# Reading an antibody interface with a PTS sugar transporter

Our target is a PTS sugar transporter from Actinomycetes: MRYRDETDPQRAARLHAKTREKDMATKAEKIVAGLGGIENIDEIEGCITRLRTEVHDASKVDEAALKAAGAHGVVKMGTAIQVVIGTDADPIAADIEDMM

Our starting antibody Fv, numbered sequentially along each chain, is: VH: QVQLVQSGAEVKKPGSSVKVSCKASGYTSTSLSSSWVRQAPGQGLEYLGIIFFRSGRTNYNEKFKGRVTITADKSTSTAYMELSSLRSEDTAVYYCARWISEDLTGGRPIWVWGQGTMVTVSS VL: DVVMTQSPLSLPVTLGQPASISCRSSQSLEVLEGDNDLYWFQQRPGQSPRRLIYEASNRYSGVPDRFSGSGSGTDFTLKISRVEAEDVGVYYCMQRLQKPRTFGQGTKLEIK

The predicted pose of the binder on its target:
Amino acid sequence: MRYRDETDPQRAARLHAKTREKDMATKAEKIVAGLGGIENIDEIEGCITRLRTEVHDASKVDEAALKAAGAHGVVKMGTAIQVVIGTDADPIAADIEDMM
Amino acid sequence: QVQLVQSGAEVKKPGSSVKVSCKASGYTSTSLSSSWVRQAPGQGLEYLGIIFFRSGRTNYNEKFKGRVTITADKSTSTAYMELSSLRSEDTAVYYCARWISEDLTGGRPIWVWGQGTMVTVSS
Amino acid sequence: DVVMTQSPLSLPVTLGQPASISCRSSQSLEVLEGDNDLYWFQQRPGQSPRRLIYEASNRYSGVPDRFSGSGSGTDFTLKISRVEAEDVGVYYCMQRLQKPRTFGQGTKLEIK
Repeated sequence: MRYRDETDPQRAARLHAKTREKDMATKAEKIVAGLGGIENIDEIEGCITRLRTEVHDASKVDEAALKAAGAHGVVKMGTAIQVVIGTDADPIAADIEDMM
Repeated sequence: QVQLVQSGAEVKKPGSSVKVSCKASGYTSTSLSSSWVRQAPGQGLEYLGIIFFRSGRTNYNEKFKGRVTITADKSTSTAYMELSSLRSEDTAVYYCARWISEDLTGGRPIWVWGQGTMVTVSS
Repeated sequence: DVVMTQSPLSLPVTLGQPASISCRSSQSLEVLEGDNDLYWFQQRPGQSPRRLIYEASNRYSGVPDRFSGSGSGTDFTLKISRVEAEDVGVYYCMQRLQKPRTFGQGTKLEIK
């Protein structure tokens, strides 16, 4: 007798989608904290594999926290801060824009 | 679609000031920042500075040595650029360019440019 | 300041033929993991600039696929595979990596 509960695959798919959304939002929150908080962010955009940001006070940027949040690297050019995070850059940028 | 409408052409004397406006119209999209770029006759593009709408903070090209002031009025979706102590070398077309996020796209902001404002500085 | 140098400054081309515009920066525009903070704009006669290419090689929505960007580090190229009459104008590269943002001198594309 075959297990035929279509609801289980659909429930699993819905749960996976919800978990990905929560993980993305949590990652966005950690990245914002590493950039010195939402009030320190003047501008943000997704650029393929990185977040291109402009911050007010570069001394509030915590590179170790950004790496702990999943950044592969951080490039600082004064207040222009770029966070290399991989293919999630665009959805994370969108999540951060929603906080703003 | 989003349009940026700039104030009309101006003729100014050396030593005076000019203030150019740039209003987003026909929309409810979110402007993230407004930049200003100028182009002297027959010349290329030159960056002046930027204002970030959320914070009201600005960043200027140091070459203008405090002669440029950029402001914004969020309630009217208008950015302003004022250039003081005008010289004949400031004769140019002044463009606003905005970094705009559109909720319908849900993603990457886009550059939108205004139509330009001719400022002529002559004795 | 990062100096952006375009060549040629004047580019006469026959309709239907390819065009190639070079942009060189005085410093690398490469960001970690190979992205480049370089942009291309088109300015048609009598018009304001308009966006073409972001991050060296990515077309903005609505830009015809005959436009393509390539290059990395300090050397970048904008190509038009088959020039049309509407492509007449001045093309600018711009770097956004370092302040102030700086533009190339422009390349004027004309039809022979």

None of these binders has been made or tested, so every structure and outcome is a prediction.

## The LC CDR1 and HC CDR2 loops

We begin with LC Asp35Tyr. This variant is predicted to engage the target less strongly than the template, our best design so far. (LC and HC mark the binder's light and heavy chains; unmarked residues are the target's.) The aspartate forms a salt bridge with Arg50 and a hydrogen bond with Thr49. The tyrosine cannot be placed reliably, but losing the charge is a plausible cost.

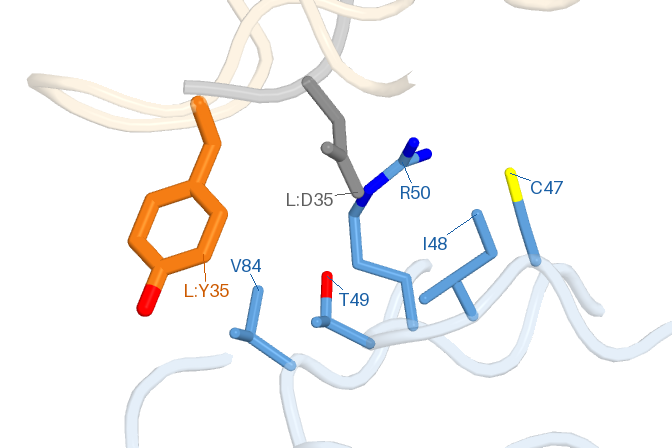
LC Asp35Tyr, with the old side chain gray, the new one orange, and target residues including Thr49 and Arg50 blue. Each close-up shows one of several predicted models, with close polar atoms joined by dashes; the discussion ignores those that don't recur across predictions.

HC Phe52Val may render the binder less potent at binding than the template. The ring rests against Asp42, Glu43 and Glu54. Valine's position is uncertain, though it is presumably too small to cover that surface.

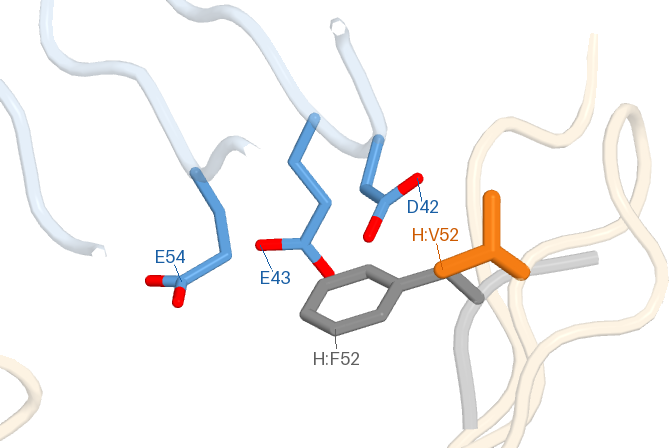
HC Phe52Val beside target Asp42, Glu43 and Glu54.

At the same position, HC Phe52Asn is probably a much weaker binder than the template. We get no dependable pose, but both results suggest that these acidic residues offer a surface suited to a broad ring.

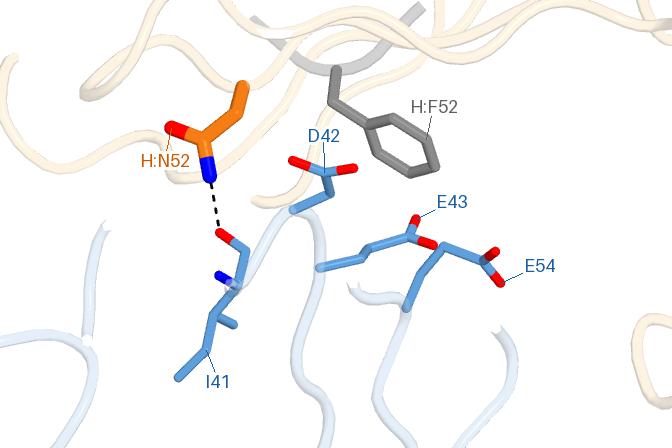
HC Phe52Asn beside target Ile41, Asp42, Glu43 and Glu54.

Here's my read on HC Arg54Tyr with LC Val31Tyr: probably a large loss in affinity. In the template, the arginine touches Met100, while the valine sits against Arg50 and Gln82. Either new ring might fit poorly; without a trustworthy structure or separate replacements, I can't say which.

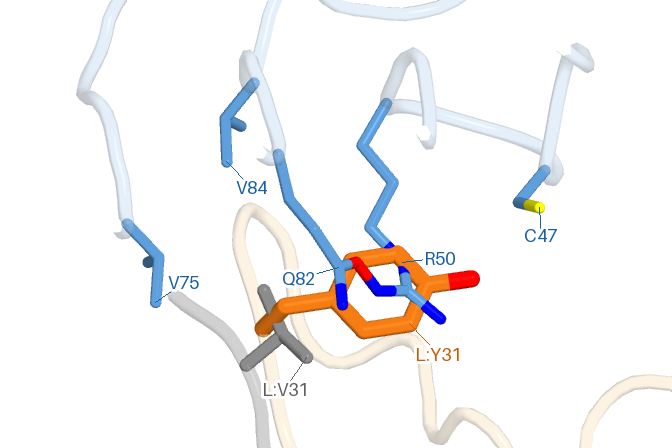
LC Val31Tyr, overlaid on the earlier pose, near target Arg50 and Gln82.

The variant combining HC Phe52Arg and LC Asp35Trp is expected to engage the target far less strongly than the template. Arginine might seem a natural partner for Asp42, Glu43 and Glu54, but we give up both the ring against them and a salt bridge to Arg50. The new contacts are unresolved.

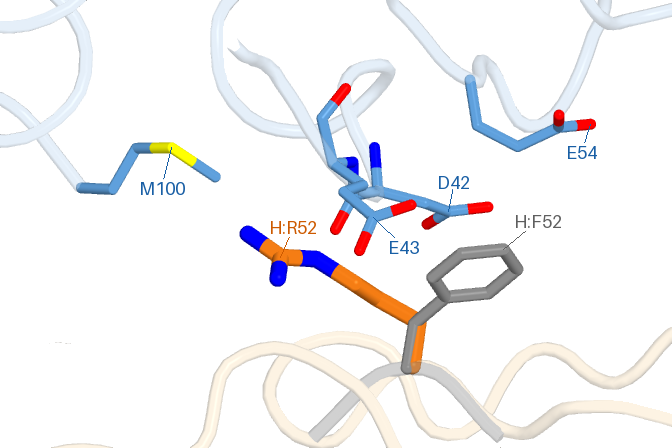
HC Phe52Arg, overlaid on the earlier pose, near target Asp42, Glu43 and Glu54.

## HC CDR3 and the surrounding loops

HC Arg108Leu with LC Asp35Thr may leave the binder less potent than the template. This CDR3 arginine pairs with Asp90 and hydrogen-bonds to the Gly46 backbone. The new pose is uncertain, but neutral side chains cannot keep the salt bridges to Asp90 and Arg50, which likely matters.

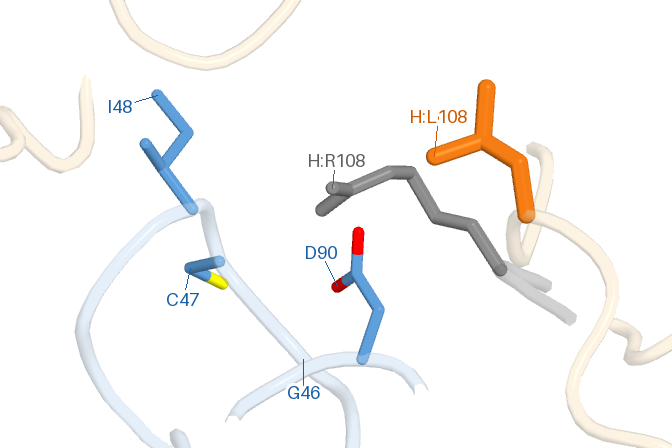
HC Arg108Leu, overlaid on the earlier pose, near target Gly46 and Asp90.

Now take HC Arg57Lys with HC Arg108Lys. Versus the template, this is probably the weaker binder by far. HC Arg57, in CDR2, makes a salt bridge to Asp42 and a hydrogen bond to His56. Neither lysine can be confidently located. Since charge is conserved, I suspect arginine's reach and multiple hydrogen-bond donors matter at one or both sites.

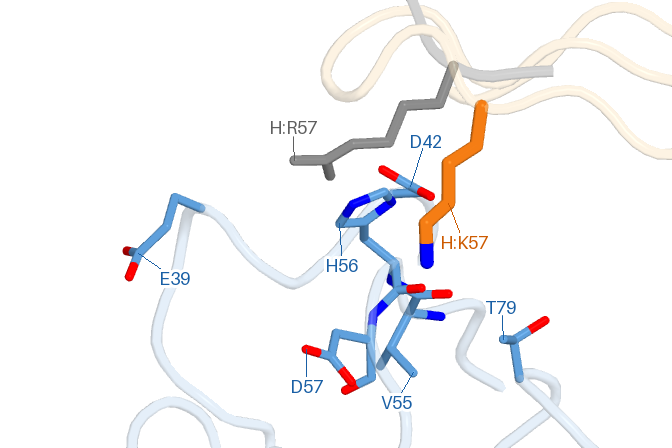
HC Arg57Lys, overlaid on the earlier pose, near target Asp42 and His56.

My read on HC Trp99Arg with HC Glu102Ser, both in CDR3: probably a large gain in affinity. The tryptophan lies against Glu43 and Glu45; arginine keeps those contacts and adds a salt bridge to Glu45. The outgoing glutamate has no stable partner, and serine only grazes Glu97. Both replacements make the loop more positive near an acidic surface, so either could help. HC Arg57 also gains a salt bridge to Glu54. This becomes our template.

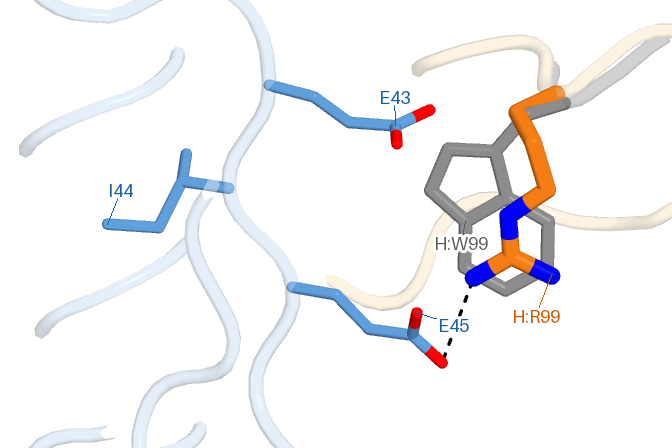
HC Trp99Arg beside target Glu43, Ile44 and Glu45.

## Around target Arg50 and Arg52

The variant with LC Val31Leu and LC Asp37Gln, both in CDR1, is predicted to bind far less strongly than the template. Leucine leaves Arg50 and contacts Val75, Met77, Ala80 and Gln82. The aspartate's salt bridges to Arg50 and Arg52 give way to glutamine's faint contact with Arg52, and the pose shifts. Those bridges are tempting culprits, but we have changed two things.

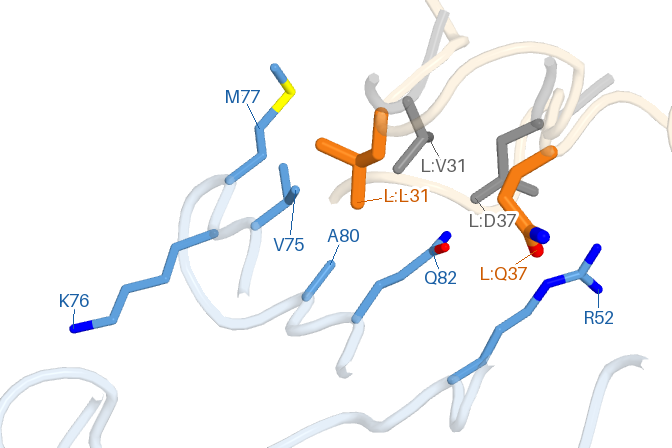
LC Val31Leu and LC Asp37Gln near target Arg52, Met77 and Gln82, with the old binder overlaid on the new pose.

LC Val31Ile alone may make the binder much less potent than the template. Isoleucine touches Arg50 and Gln82 just as valine does, so the local contacts don't explain this. Some HC contacts with Asp42 and Glu54 disappear, perhaps because extra bulk alters how the antibody sits.

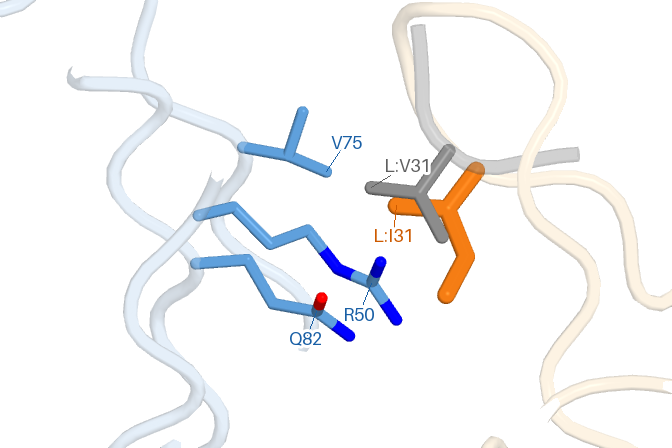
LC Val31Ile beside target Arg50, Val75 and Gln82.

## The CDR3 loops of both chains

Versus the template, HC Ser101Lys with HC Arg108Lys is probably the weaker binder. At HC position 101, a glancing contact with Glu97 becomes a salt bridge. But HC Lys108 merely brushes Gly46, losing arginine's backbone hydrogen bond and its bridge to Asp90. The new bridge apparently fails to compensate.

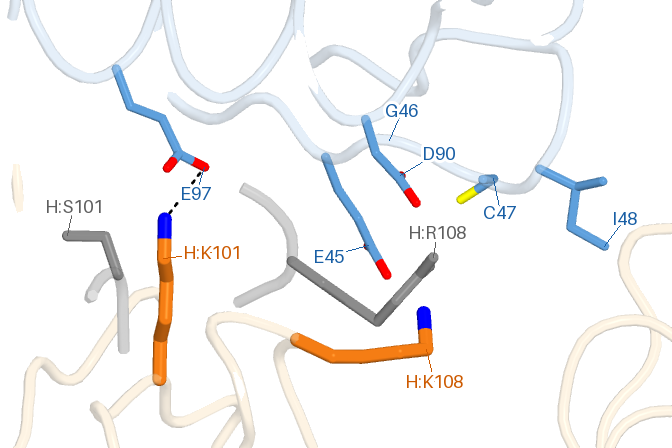
HC Ser101Lys and HC Arg108Lys near target Gly46, Asp90 and Glu97.

Here's my read on LC Lys99Tyr: probably a gain in affinity. Lysine has a salt bridge to Glu54 and a hydrogen bond to Thr79. Tyrosine instead hydrogen-bonds to Glu54 and lies against it, so a snug fit may outweigh charge here. We carry it forward.

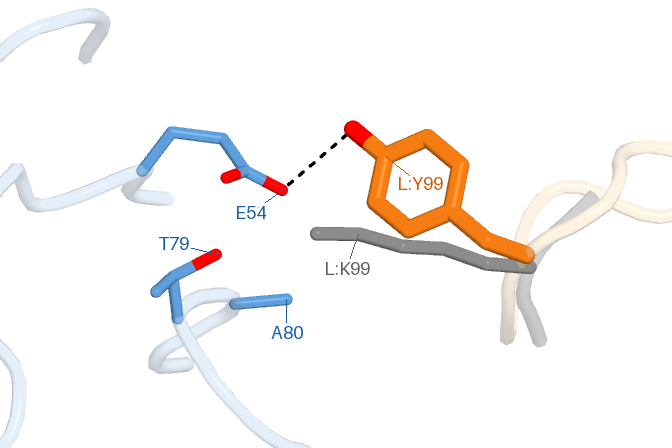
LC Lys99Tyr beside target Glu54, Thr79 and Ala80.

The variant pairing LC Leu97Phe with LC Tyr99Pro is expected to engage the target about as strongly as the template. Phenylalanine keeps leucine's contact with Met77 and adds Val75, while proline abandons Glu54 and scarcely reaches Met77. A gain and a loss may cancel. The template stays.

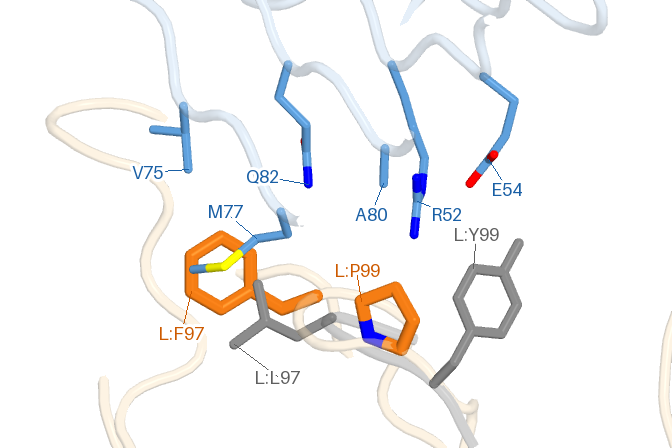
LC Leu97Phe and LC Tyr99Pro near target Glu54, Val75 and Met77.

## The CDR1 loops and HC CDR3

HC Pro109Asn with LC Glu33Asp may render the binder more potent than the template. Like proline, asparagine rests on Glu45, but it adds a hydrogen bond through its backbone, where proline has no amide hydrogen to offer. The LC glutamate has no consistent contact in this template; aspartate hydrogen-bonds to Thr49 and touches Val84, although LC Asp35 loses its own bond to Thr49. We keep both replacements.

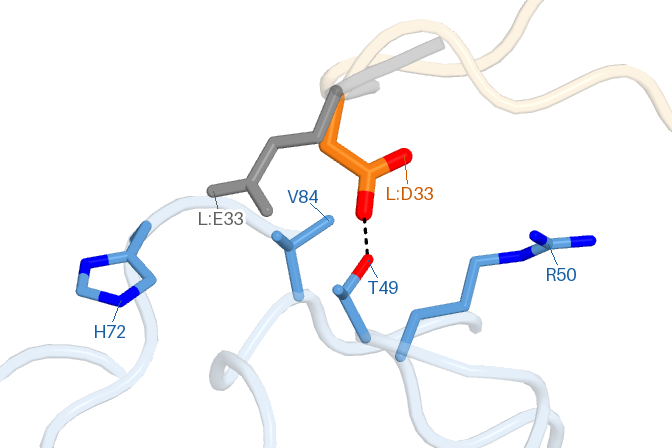
LC Glu33Asp near target Thr49 and Val84.

Against that template, HC Leu32Tyr with HC Asp103Arg is probably the stronger binder. The CDR1 leucine touches Glu43; tyrosine also reaches Met100 and hydrogen-bonds to Glu97. In CDR3, an aspartate with no regular partner becomes an arginine that pairs with Asp98, lies along Ala94 and Glu97, and bonds to the Ala94 backbone. Either could contribute, and both go forward.

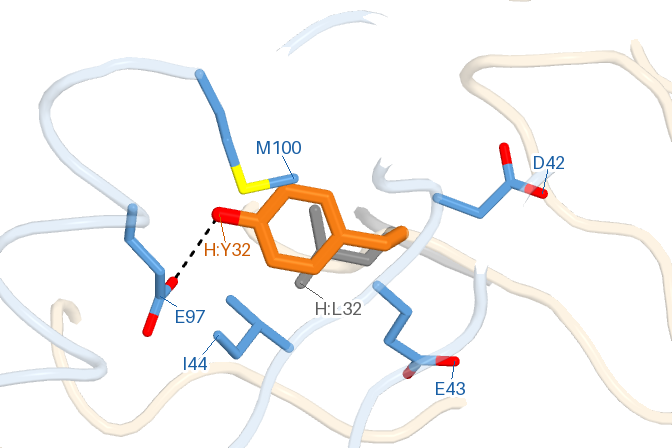
HC Leu32Tyr near target Glu43, Glu97 and Met100.

My read on LC Asp33Glu: probably no real difference in affinity. Glutamate keeps the Val84 contact but loses the Thr49 hydrogen bond. That bond therefore looks dispensable, which points to HC Pro109Asn as the likelier source of the earlier paired gain. We retain the template.

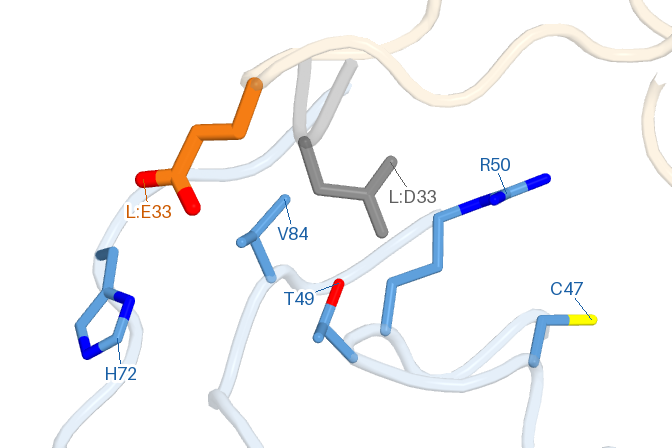
LC Asp33Glu near target Thr49 and Val84.

## The whole interface

Our best design carries HC Leu32Tyr, HC Trp99Arg, HC Glu102Ser, HC Asp103Arg, HC Pro109Asn, LC Glu33Asp and LC Lys99Tyr. Its interface is confidently modelled, and it is predicted to bind far more strongly than the start.

Here is its sequence: VH: QVQLVQSGAEVKKPGSSVKVSCKASGYTSTSYSSSWVRQAPGQGLEYLGIIFFRSGRTNYNEKFKGRVTITADKSTSTAYMELSSLRSEDTAVYYCARRISSRLTGGRNIWVWGQGTMVTVSS VL: DVVMTQSPLSLPVTLGQPASISCRSSQSLEVLDGDNDLYWFQQRPGQSPRRLIYEASNRYSGVPDRFSGSGSGTDFTLKISRVEAEDVGVYYCMQRLQYPRTFGQGTKLEIK

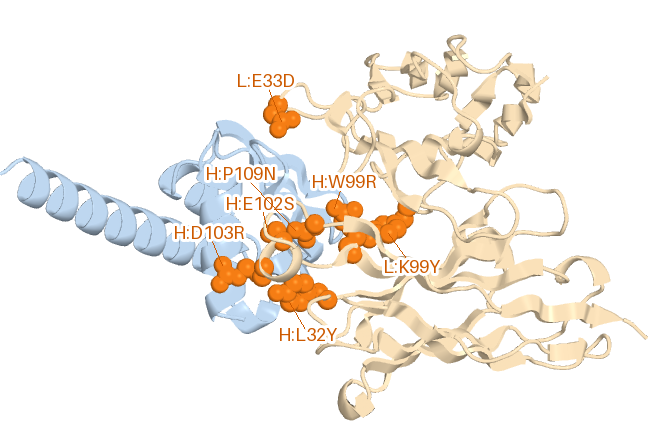
The final complex, with the target pale blue, the binder pale orange, and side chains that differ from the start as orange spheres.

So what does this target want? The predictions favor arginines facing its acidic surface: HC Arg57 at Asp42 and Glu54, HC Arg99 at Glu45, HC Arg103 at Asp98, and HC Arg108 at Asp90, although none was varied alone. Opposite Arg50 and Arg52, they favor acids, notably LC Asp35 and LC Asp37.

They also favor well-placed rings, at HC Phe52, LC Tyr99 and possibly HC Tyr32, a compact valine at LC position 31, and probably a backbone hydrogen-bond donor at HC position 109. LC position 33 accepts either acid. They argue against shrinking HC Phe52, enlarging LC Val31, neutralizing the aspartates that face the target's arginines, or assuming that lysine can stand in for arginine.